# Antibody side chains at a mixed surface of an Rrf2 regulator

A protein surface that places hydrophobic side chains among charged ones poses a problem of competing demands. A binder must cover the nonpolar atoms while leaving each nearby charge either a partner or access to water. The site examined here, on an Rrf2 family transcriptional regulator from Bacillota, presented such a mixture across helices and loops. All structures and outcomes below are computational predictions, and none was checked by experiment.

Target sequence: MISTKGRYSIRILLDLAEHRNGGYIPMKEVAARQDISLKYIEKLMPALKAAGFIESVHGIGGGYRLAREPETYTLWDILLRSEGDLAPVSCLKDGAGACARAADCRTLPVWEGYYRVTREYFSGVTLADLMSLPQGDNYVI

Starting antibody Fv: VH: QVQLVQSGAEVKKPGASVKVSCKASGYIFTFRRMHWVRQAPGQGLEWMGYIFPLFDKIKYNEKFRGKATMTSDTSASTAYMELSSLRSDDTAVYYCARQPLPGDLEAYWGQGTTVTVSS VL: DIVMTQSPSTLSASVGDRVTITCKASQDVNNLLAWYQQKPGKAPKLLISDANRLASGVPSRFSGSGSGTEFTLTISSLQPDDFATYFCQQEYSVPLTFGQGTKLEIK

Co-folded model of the target and the binder:
């Protein structure tokens, strides 16, 4: 399910997209703009880097930047990589195999429909789409 | 079964306008961009723009700004493109399309609407 | 605007031939390039997405390669159904742009 990990990962990547200038962006600048603790951003960045979403350089003048164009980041991919799994029930997880109760479970088709619609929804929205939206108050996502 | 069904062929005189429709089915209309592409006789494909109903976002190719107006009716799952002040060089086939996003292996195109402008 | 240039403009070939069509972008488009097939009176049909990913239901004799500014569509063994016009399209930035097309004709 979607947690603070997923929501903040979207905000961090969007901040990097909106402030793109060819250079690397210091983590403390992202933290200040997004009102996210530096410690919490540090916990999120390894997964984002492992997913290939960001590049980093250490040391003086170092920081982070997007690895790809904002048009290539779907919210589905960002959420999946930051949360690990988005299935609403364990029977729908990748690698779960056949659920022993699948034949008897009357609610499973409802969860399959929910998962399908959710995946289709988030797969159609990119970081670039979010960049073109008017910014609201300080806390929009 | 995603399907895009366009309105029928139109014959118009110079100076008139035409409104082409594209009815979508088989998916949730607001979840995807609808693109418009034209093809003049014997020529290649030109992207005209898209509408993304989820965000009420419209993007025009600047070549067609002022010539084309894109709208949609989400309750009817239908996109529209209106061409104004028609000239003979607006004669073309006009397609609506749901083009793939990165990582997407599917594209869907309407059957095309022929607009002929002749005096 | 990103200009997409295809070569050749026309290609004559026989059934069973291996054919190659190239597409050059005027600037880096990463891997965001699609290939389409179009037959007379029909809408374009997606063949290749993201430079090298075969679209659903497309025969494996079609393949795509390249990244950045140069891309190639290959048909490994030409079939009668493959005589058509082929377009590349960059999906990197608006305005989205197509190549001028390559007409593949029977020799």
């Amino acid at each position: 399910m979607i947690s603070t990990k997923g929501r903040y990962s979207i905000r961090i990547l969007l901040d990097l997209a909106e402030h793109r200038n060819g250079g690397y962006i210091p983590m403390k600048e992202v933290a200040a703009r997004q009102d996210i603790s530096l410690k919490y951003i540090e916990k999120l960045m390894p997964a984002l880097k492992a997913a290939g979403f960001i590049e980093s350089v250490h040391g003086i003048g170092g920081g982070y930047r997007l690895a790809r164009e904002p048009e290539t980041y779907t919210l589905w991919d960002i959420l999946l990589r930051s949360e690990g799994d988005l299935a609403p029930v364990s029977c729908l997880k990748d690698g779960a195999g056949a659920c022993a109760r699948a034949a008897d479970c009357r609610t499973l088709p409802v969860w399959e429909g929910y998962y399908r619609v959710t995946r289709e929804y988030f797969s159609g929205v990119t970081l670039a789409d979010l960049m073109s939206l008017p910014q609201g108050d300080n806390y929009v996502i | 079964q995603v399907q895009l069904v366009q309105s029928g062929a139109e014959v118009k005189k110079p100076g008139a306008s035409v409104k082409v429709s594209c009815k979508a089915s088989g998916y949730i209309f607001t979840f995807r961009r609808m693109h418009w592409v034209r093809q003049a006789p014997g020529q290649g494909l030109e992207w005209m723009g898209y509408i993304f109903p989820l965000f009420d976002k419209i993007k025009y190719n600047e070549k067609f700004r002022g010539k084309a107006t894109m709208t949609s009716d989400t309750s009817a799952s239908t996109a529209y493109m209106e061409l104004s002040s028609l000239r003979s060089d607006d004669t073309a086939v006009y397609y609506c399309a749901r083009q793939p996003l990165p990582g997407d292996l599917e594209a869907y195109w309407g059957q095309g609407t022929t607009v002929t402008v002749s005096s | 605007d990103i200009v997409m240039t295809q070569s050749p403009s026309t290609l004559s070939a026989s059934v069973g031939d291996r054919v190659t069509i190239t597409c050059k972008a005027s600037q880096d488009v990463n891997n965001l390039l699609a290939w389409y097939q179009q037959k007379p009176g029909k809408a374009p049909k997606l063949l290749i997405s993201d430079a090298n990913r075969l679209a659903s239901g497309v025969p494996s004799r079609f393949s795509g390669s390249g990244s950045g500014t140069e891309f190639t569509l290959t048909i490994s063994s030409l079939q009668p159904d493959d005589f058509a016009t082929y377009f590349c399209q960059q999906e990197y930035s608006v305005p989205l742009t197509f190549g001028q097309g390559t007409k593949l004709e029977i020799k």

Residues were numbered sequentially along each chain, rather than by an antibody scheme; binder residues carry the prefix VH or VL. In the starting model, VH F31, VH L54 and VH F55 together covered target V117, Y121, V125 and L133. VH R33 and VH K57 formed salt bridges with target D129, while VL L32 and VL Y92 met target T72 and E69, respectively. Each trial introduced one mutation into the template, the best design up to that point, and was judged against it.

## The VH loops along target V117 to L133

In trial 1, VH L54->D gave a far poorer predicted binder. The leucine, in CDR-H2, had rested against target Y121, whereas the variant could not be placed on the target with confidence. Aspartate is costly to strip of water and offers little to an aromatic face, and its charge probably also suited this acidic neighbourhood badly.

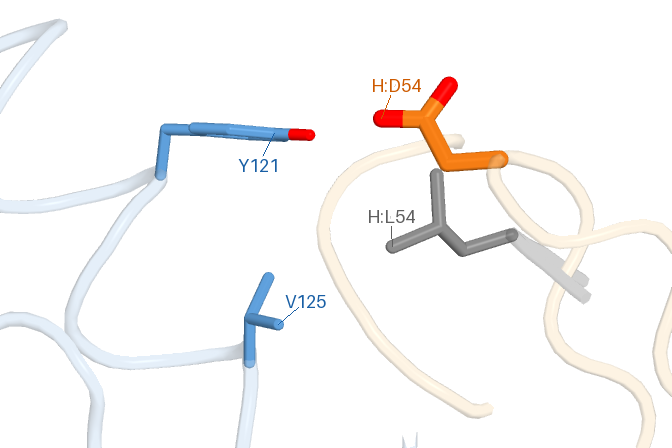
VH L54->D beside target Y121 and V125, with the old side chain in gray, the new one in orange and target residues in blue. These views use one predicted model apiece and draw its polar contacts as dashes; the discussion ignores those that don't recur across predictions.

Trial 2, VH F31->H in CDR-H1, also produced a much poorer predicted binder. Phenylalanine had lain across target V117, E120 and Y121, and no reliable pose was obtained with histidine. A flat ring alone therefore seemed insufficient, perhaps because imidazole is smaller and more polar than the phenyl group it replaced.

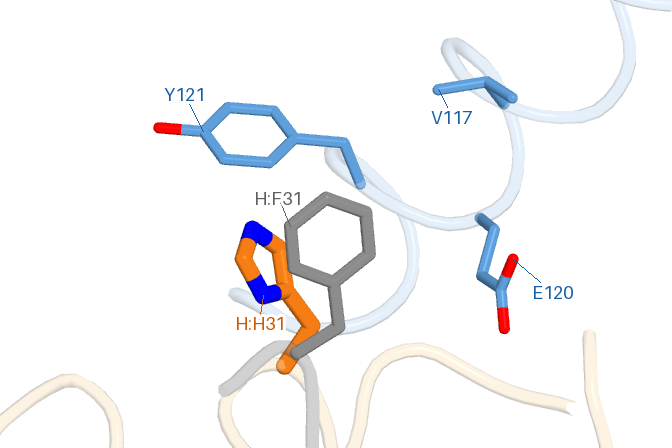
VH F31->H with target V117, E120 and Y121.

With VH K57->L in CDR-H2, trial 3 yielded a better predicted binder, which became the template. The lysine's salt bridge to target D129 gave way to leucine packing against target S132, and VH K59 gained a hydrogen bond to the same serine. Exposed salt bridges often repay little more than their desolvation cost, and this one may have been dispensable because VH R33 already paired with target D129.

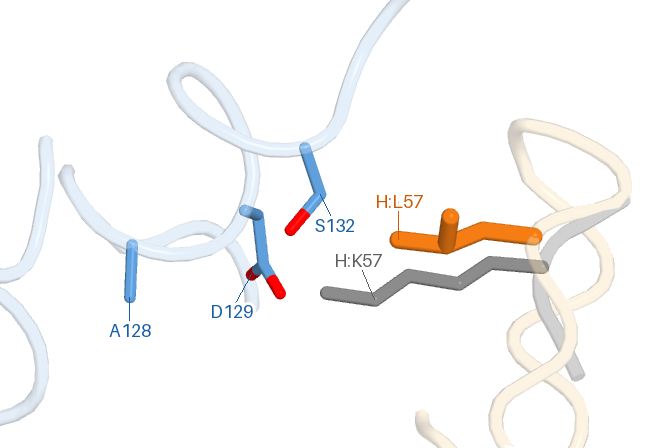
VH K57->L with target A128, D129 and S132.

The mutation in trial 4, VH F31->M, made the new template a far poorer predicted binder. No dependable arrangement replaced the ring's contacts with target V117, E120 and Y121. Methionine is hydrophobic but flexible, so this result and the histidine result together suggested a need for both nonpolar character and a broad, rigid face.

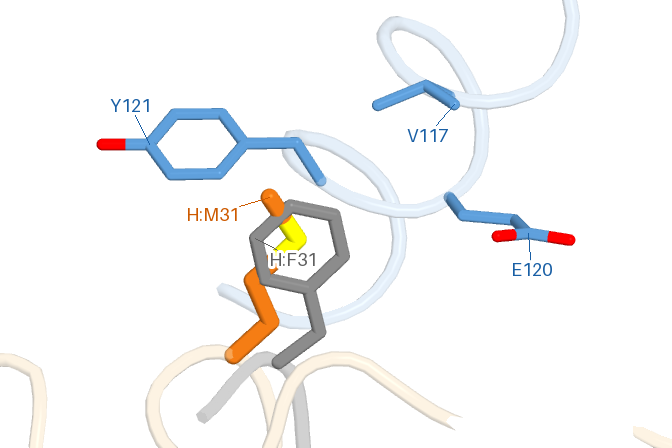
VH F31->M near target V117, E120 and Y121.

Trial 5 repeated VH F31->H, now alongside VH L57, and the variant was again a much poorer predicted binder. Without phenylalanine against target V117, E120 and Y121, the binding geometry was once more uncertain. The improvement in CDR-H2 evidently could not compensate for this change in CDR-H1.

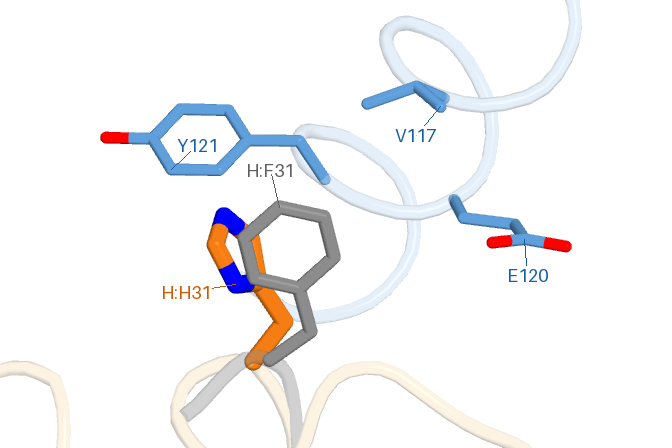
VH F31->H, with the variant laid onto the earlier design's pose, beside target V117, E120 and Y121.

A poorer predicted binder resulted from VH L54->R in trial 6. Arginine preserved the packing on target Y121 and added a hydrogen bond to it, so the contacts alone did not explain the decline. Its long aliphatic stem may have substituted partly for leucine, making the loss milder than with aspartate, although both results were consistent with a penalty for partly burying a charge.

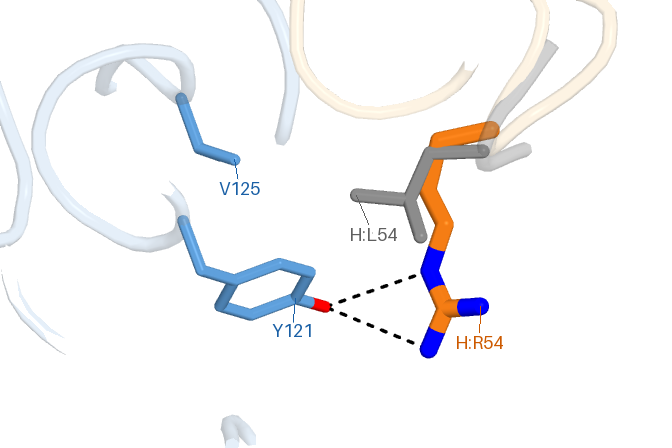
VH L54->R with target Y121 and V125.

Trial 7 introduced VH L57->Y and gave a poorer predicted binder. Leucine had sat against target S132, but the tyrosine variant lacked a trustworthy pose from which to read contacts. The larger, stiffer ring may have been harder to accommodate, and the template kept its leucine.

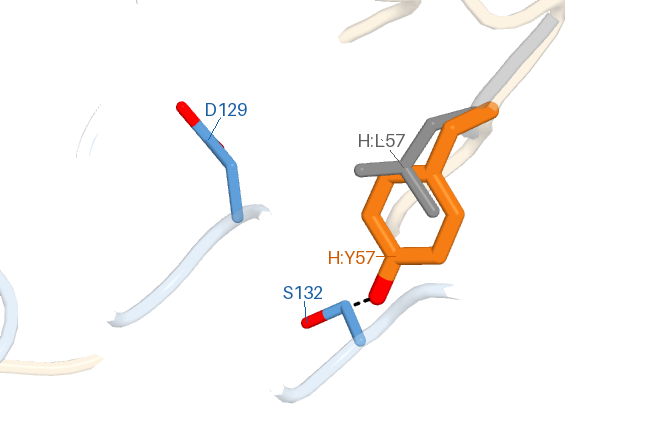
VH L57->Y with target D129 and S132.

## The two flanks: target T72 and the V125/L133 patch

After VL L32->H in trial 8, the design was neither a better nor a poorer predicted binder to any clear degree, and the template was retained. At this CDR-L1 position, histidine packed against target T72 as leucine had. Threonine bears both a methyl and a hydroxyl group, which may explain its tolerance of either neighbour.

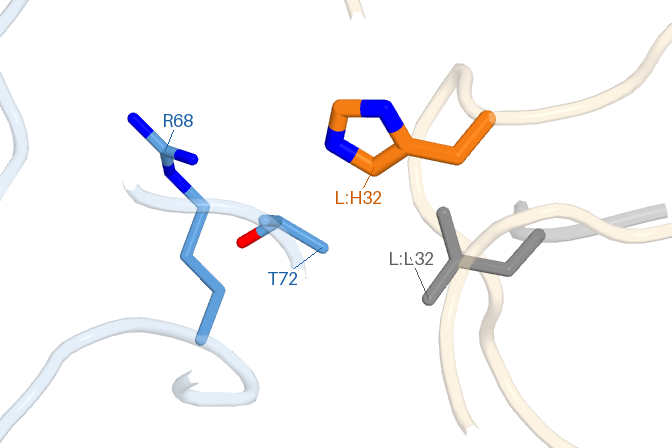
VL L32->H with target R68 and T72.

In trial 9, VH F55->Y left a far poorer predicted binder. The CDR-H2 phenylalanine had contacted target V125 and L133, and with tyrosine the complex could no longer be modelled confidently. The only addition was a hydroxyl, which plausibly found neither room nor a hydrogen-bonding partner among these aliphatic side chains. A normally conservative exchange can be severe in such a setting.

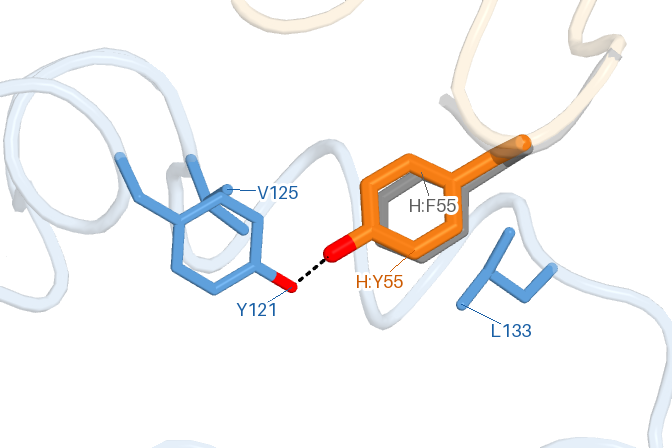
VH F55->Y with target Y121, V125 and L133.

VL L32->F, in trial 10, produced a better predicted binder and was carried forward. Where leucine had reached only target T72, phenylalanine also lay against target R68. Elsewhere, VH L57 gained contact with target L133, and VH L101 lost contact with target G124. Aromatic rings pack well along arginine side chains, and the wider reach probably distinguished phenylalanine from both leucine and histidine.

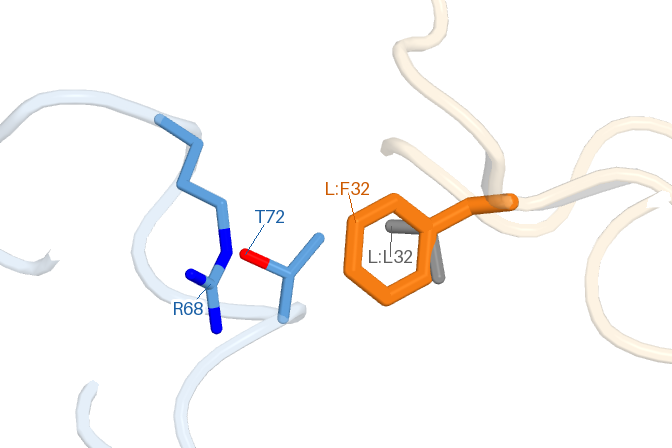
VL L32->F, with the old binder laid onto the new pose, beside target R68 and T72.

## The charged contacts: target D129 and the segment from R68 to T72

Trial 11 placed VH R33->N in CDR-H1, giving a much poorer predicted binder. Arginine had formed a salt bridge with target D129 and a hydrogen bond to the backbone of target G124; the variant had no well-defined pose. Being short and neutral, asparagine presumably could not span these partners. With VH K57 already replaced, the mutation also removed the binder's remaining salt bridge to that aspartate.

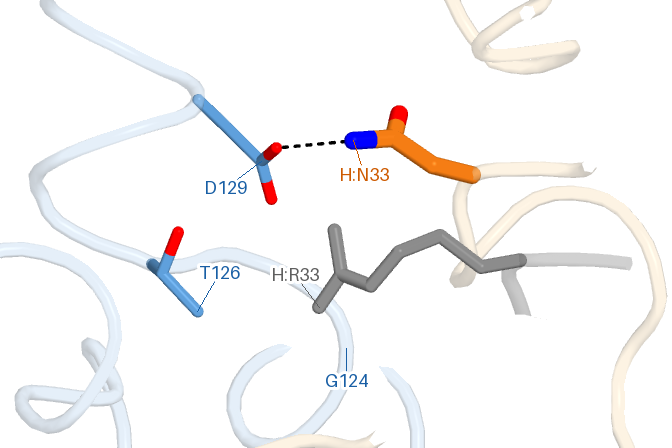
VH R33->N with target G124, T126 and D129.

The design became a poorer predicted binder with VL F32->T in trial 12. Threonine only grazed target T72 and did not reach target R68, both of which the ring had covered. Packing was also lost between VL Y92 and target R68, VL S93 and target E69, and VH L57 and target L133, although VH L101 regained target G124. The large ring thus appeared to support other contacts as well as its own.

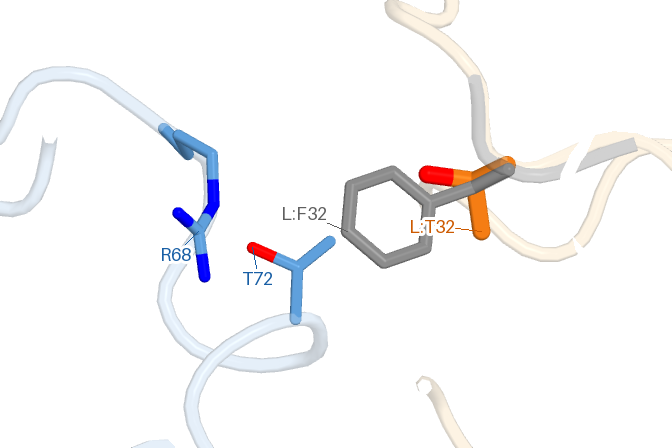
VL F32->T with target R68 and T72.

Trial 13, VL Y92->R in CDR-L3, likewise returned a poorer predicted binder. Tyrosine had spread over target R68, E69 and T72 and hydrogen-bonded to the glutamate's backbone. Arginine engaged only target E69, through packing and a salt bridge, while VL S93 lost its contact there and VH L101 again met target G124. The new ion pair apparently did not repay the loss of broad aromatic coverage and a backbone hydrogen bond.

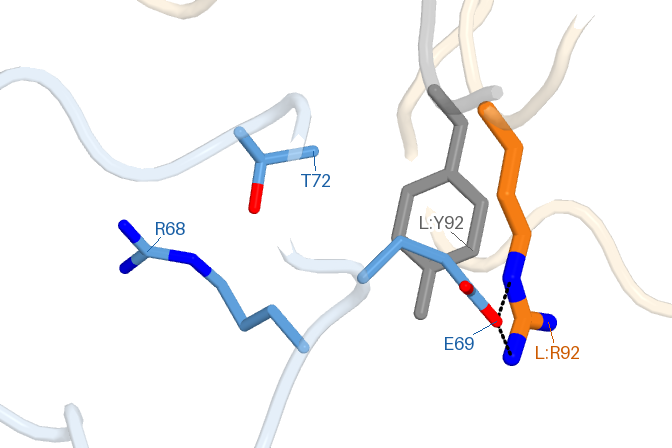
VL Y92->R with target R68, E69 and T72.

In trial 14, VH F52->N in CDR-H2 gave a better predicted binder, which replaced the template. Phenylalanine had packed against target G124, V125 and D129, whereas asparagine hydrogen-bonded to the aspartate. VH R32 gained packing on target S123 and G124, and VH R33 lost its hydrogen bond to the target G124 backbone but gained a salt bridge with target E71. An amide probably suited the carboxylate better than a nonpolar ring did, and its smaller size may have let the neighbouring arginines resettle.

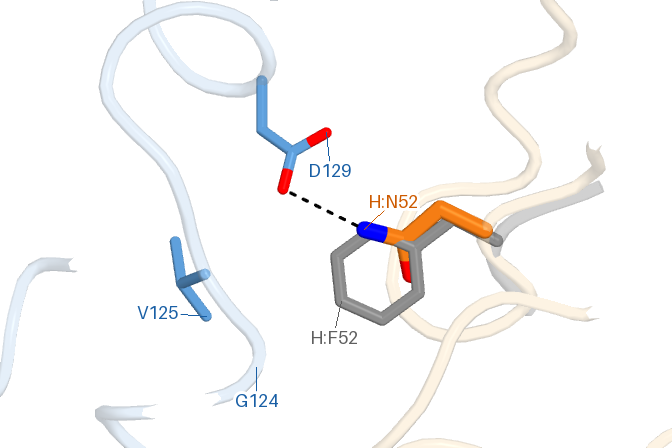
VH F52->N with target G124, V125 and D129.

## The interface as a whole

The best design combined VH K57->L, VL L32->F and VH F52->N. It was a far better predicted binder than the starting antibody, and its interface was modelled with confidence.

Final sequence: VH: QVQLVQSGAEVKKPGASVKVSCKASGYIFTFRRMHWVRQAPGQGLEWMGYINPLFDLIKYNEKFRGKATMTSDTSASTAYMELSSLRSDDTAVYYCARQPLPGDLEAYWGQGTTVTVSS VL: DIVMTQSPSTLSASVGDRVTITCKASQDVNNFLAWYQQKPGKAPKLLISDANRLASGVPSRFSGSGSGTEFTLTISSLQPDDFATYFCQQEYSVPLTFGQGTKLEIK

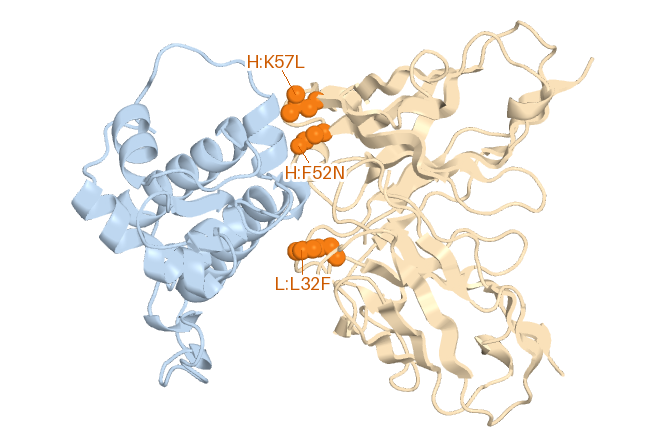
The whole final complex, with the target in pale blue, the binder in pale orange and the side chains that differ from the start as orange spheres.

Over the target's hydrophobic patch, the predictions favored phenylalanine at VH 31 against target V117, E120 and Y121, leucine at VH 54 against target Y121, and phenylalanine at VH 55 against target V125 and L133. Around target D129, they favored arginine at VH 33, a small hydrogen-bond donor such as asparagine at VH 52, and a compact hydrophobe such as leucine at VH 57 beside target S132. The target segment from R68 to T72 was best covered by large aromatic rings, phenylalanine at VL 32 and tyrosine at VL 92.

The predictions argued against histidine or methionine at VH 31, a charge of either sign at VH 54, an added hydroxyl at VH 55 and tyrosine at VH 57. Short side chains at VH 33 and VL 32 were also disfavored, as was trading the ring at VL 92 for a salt bridge.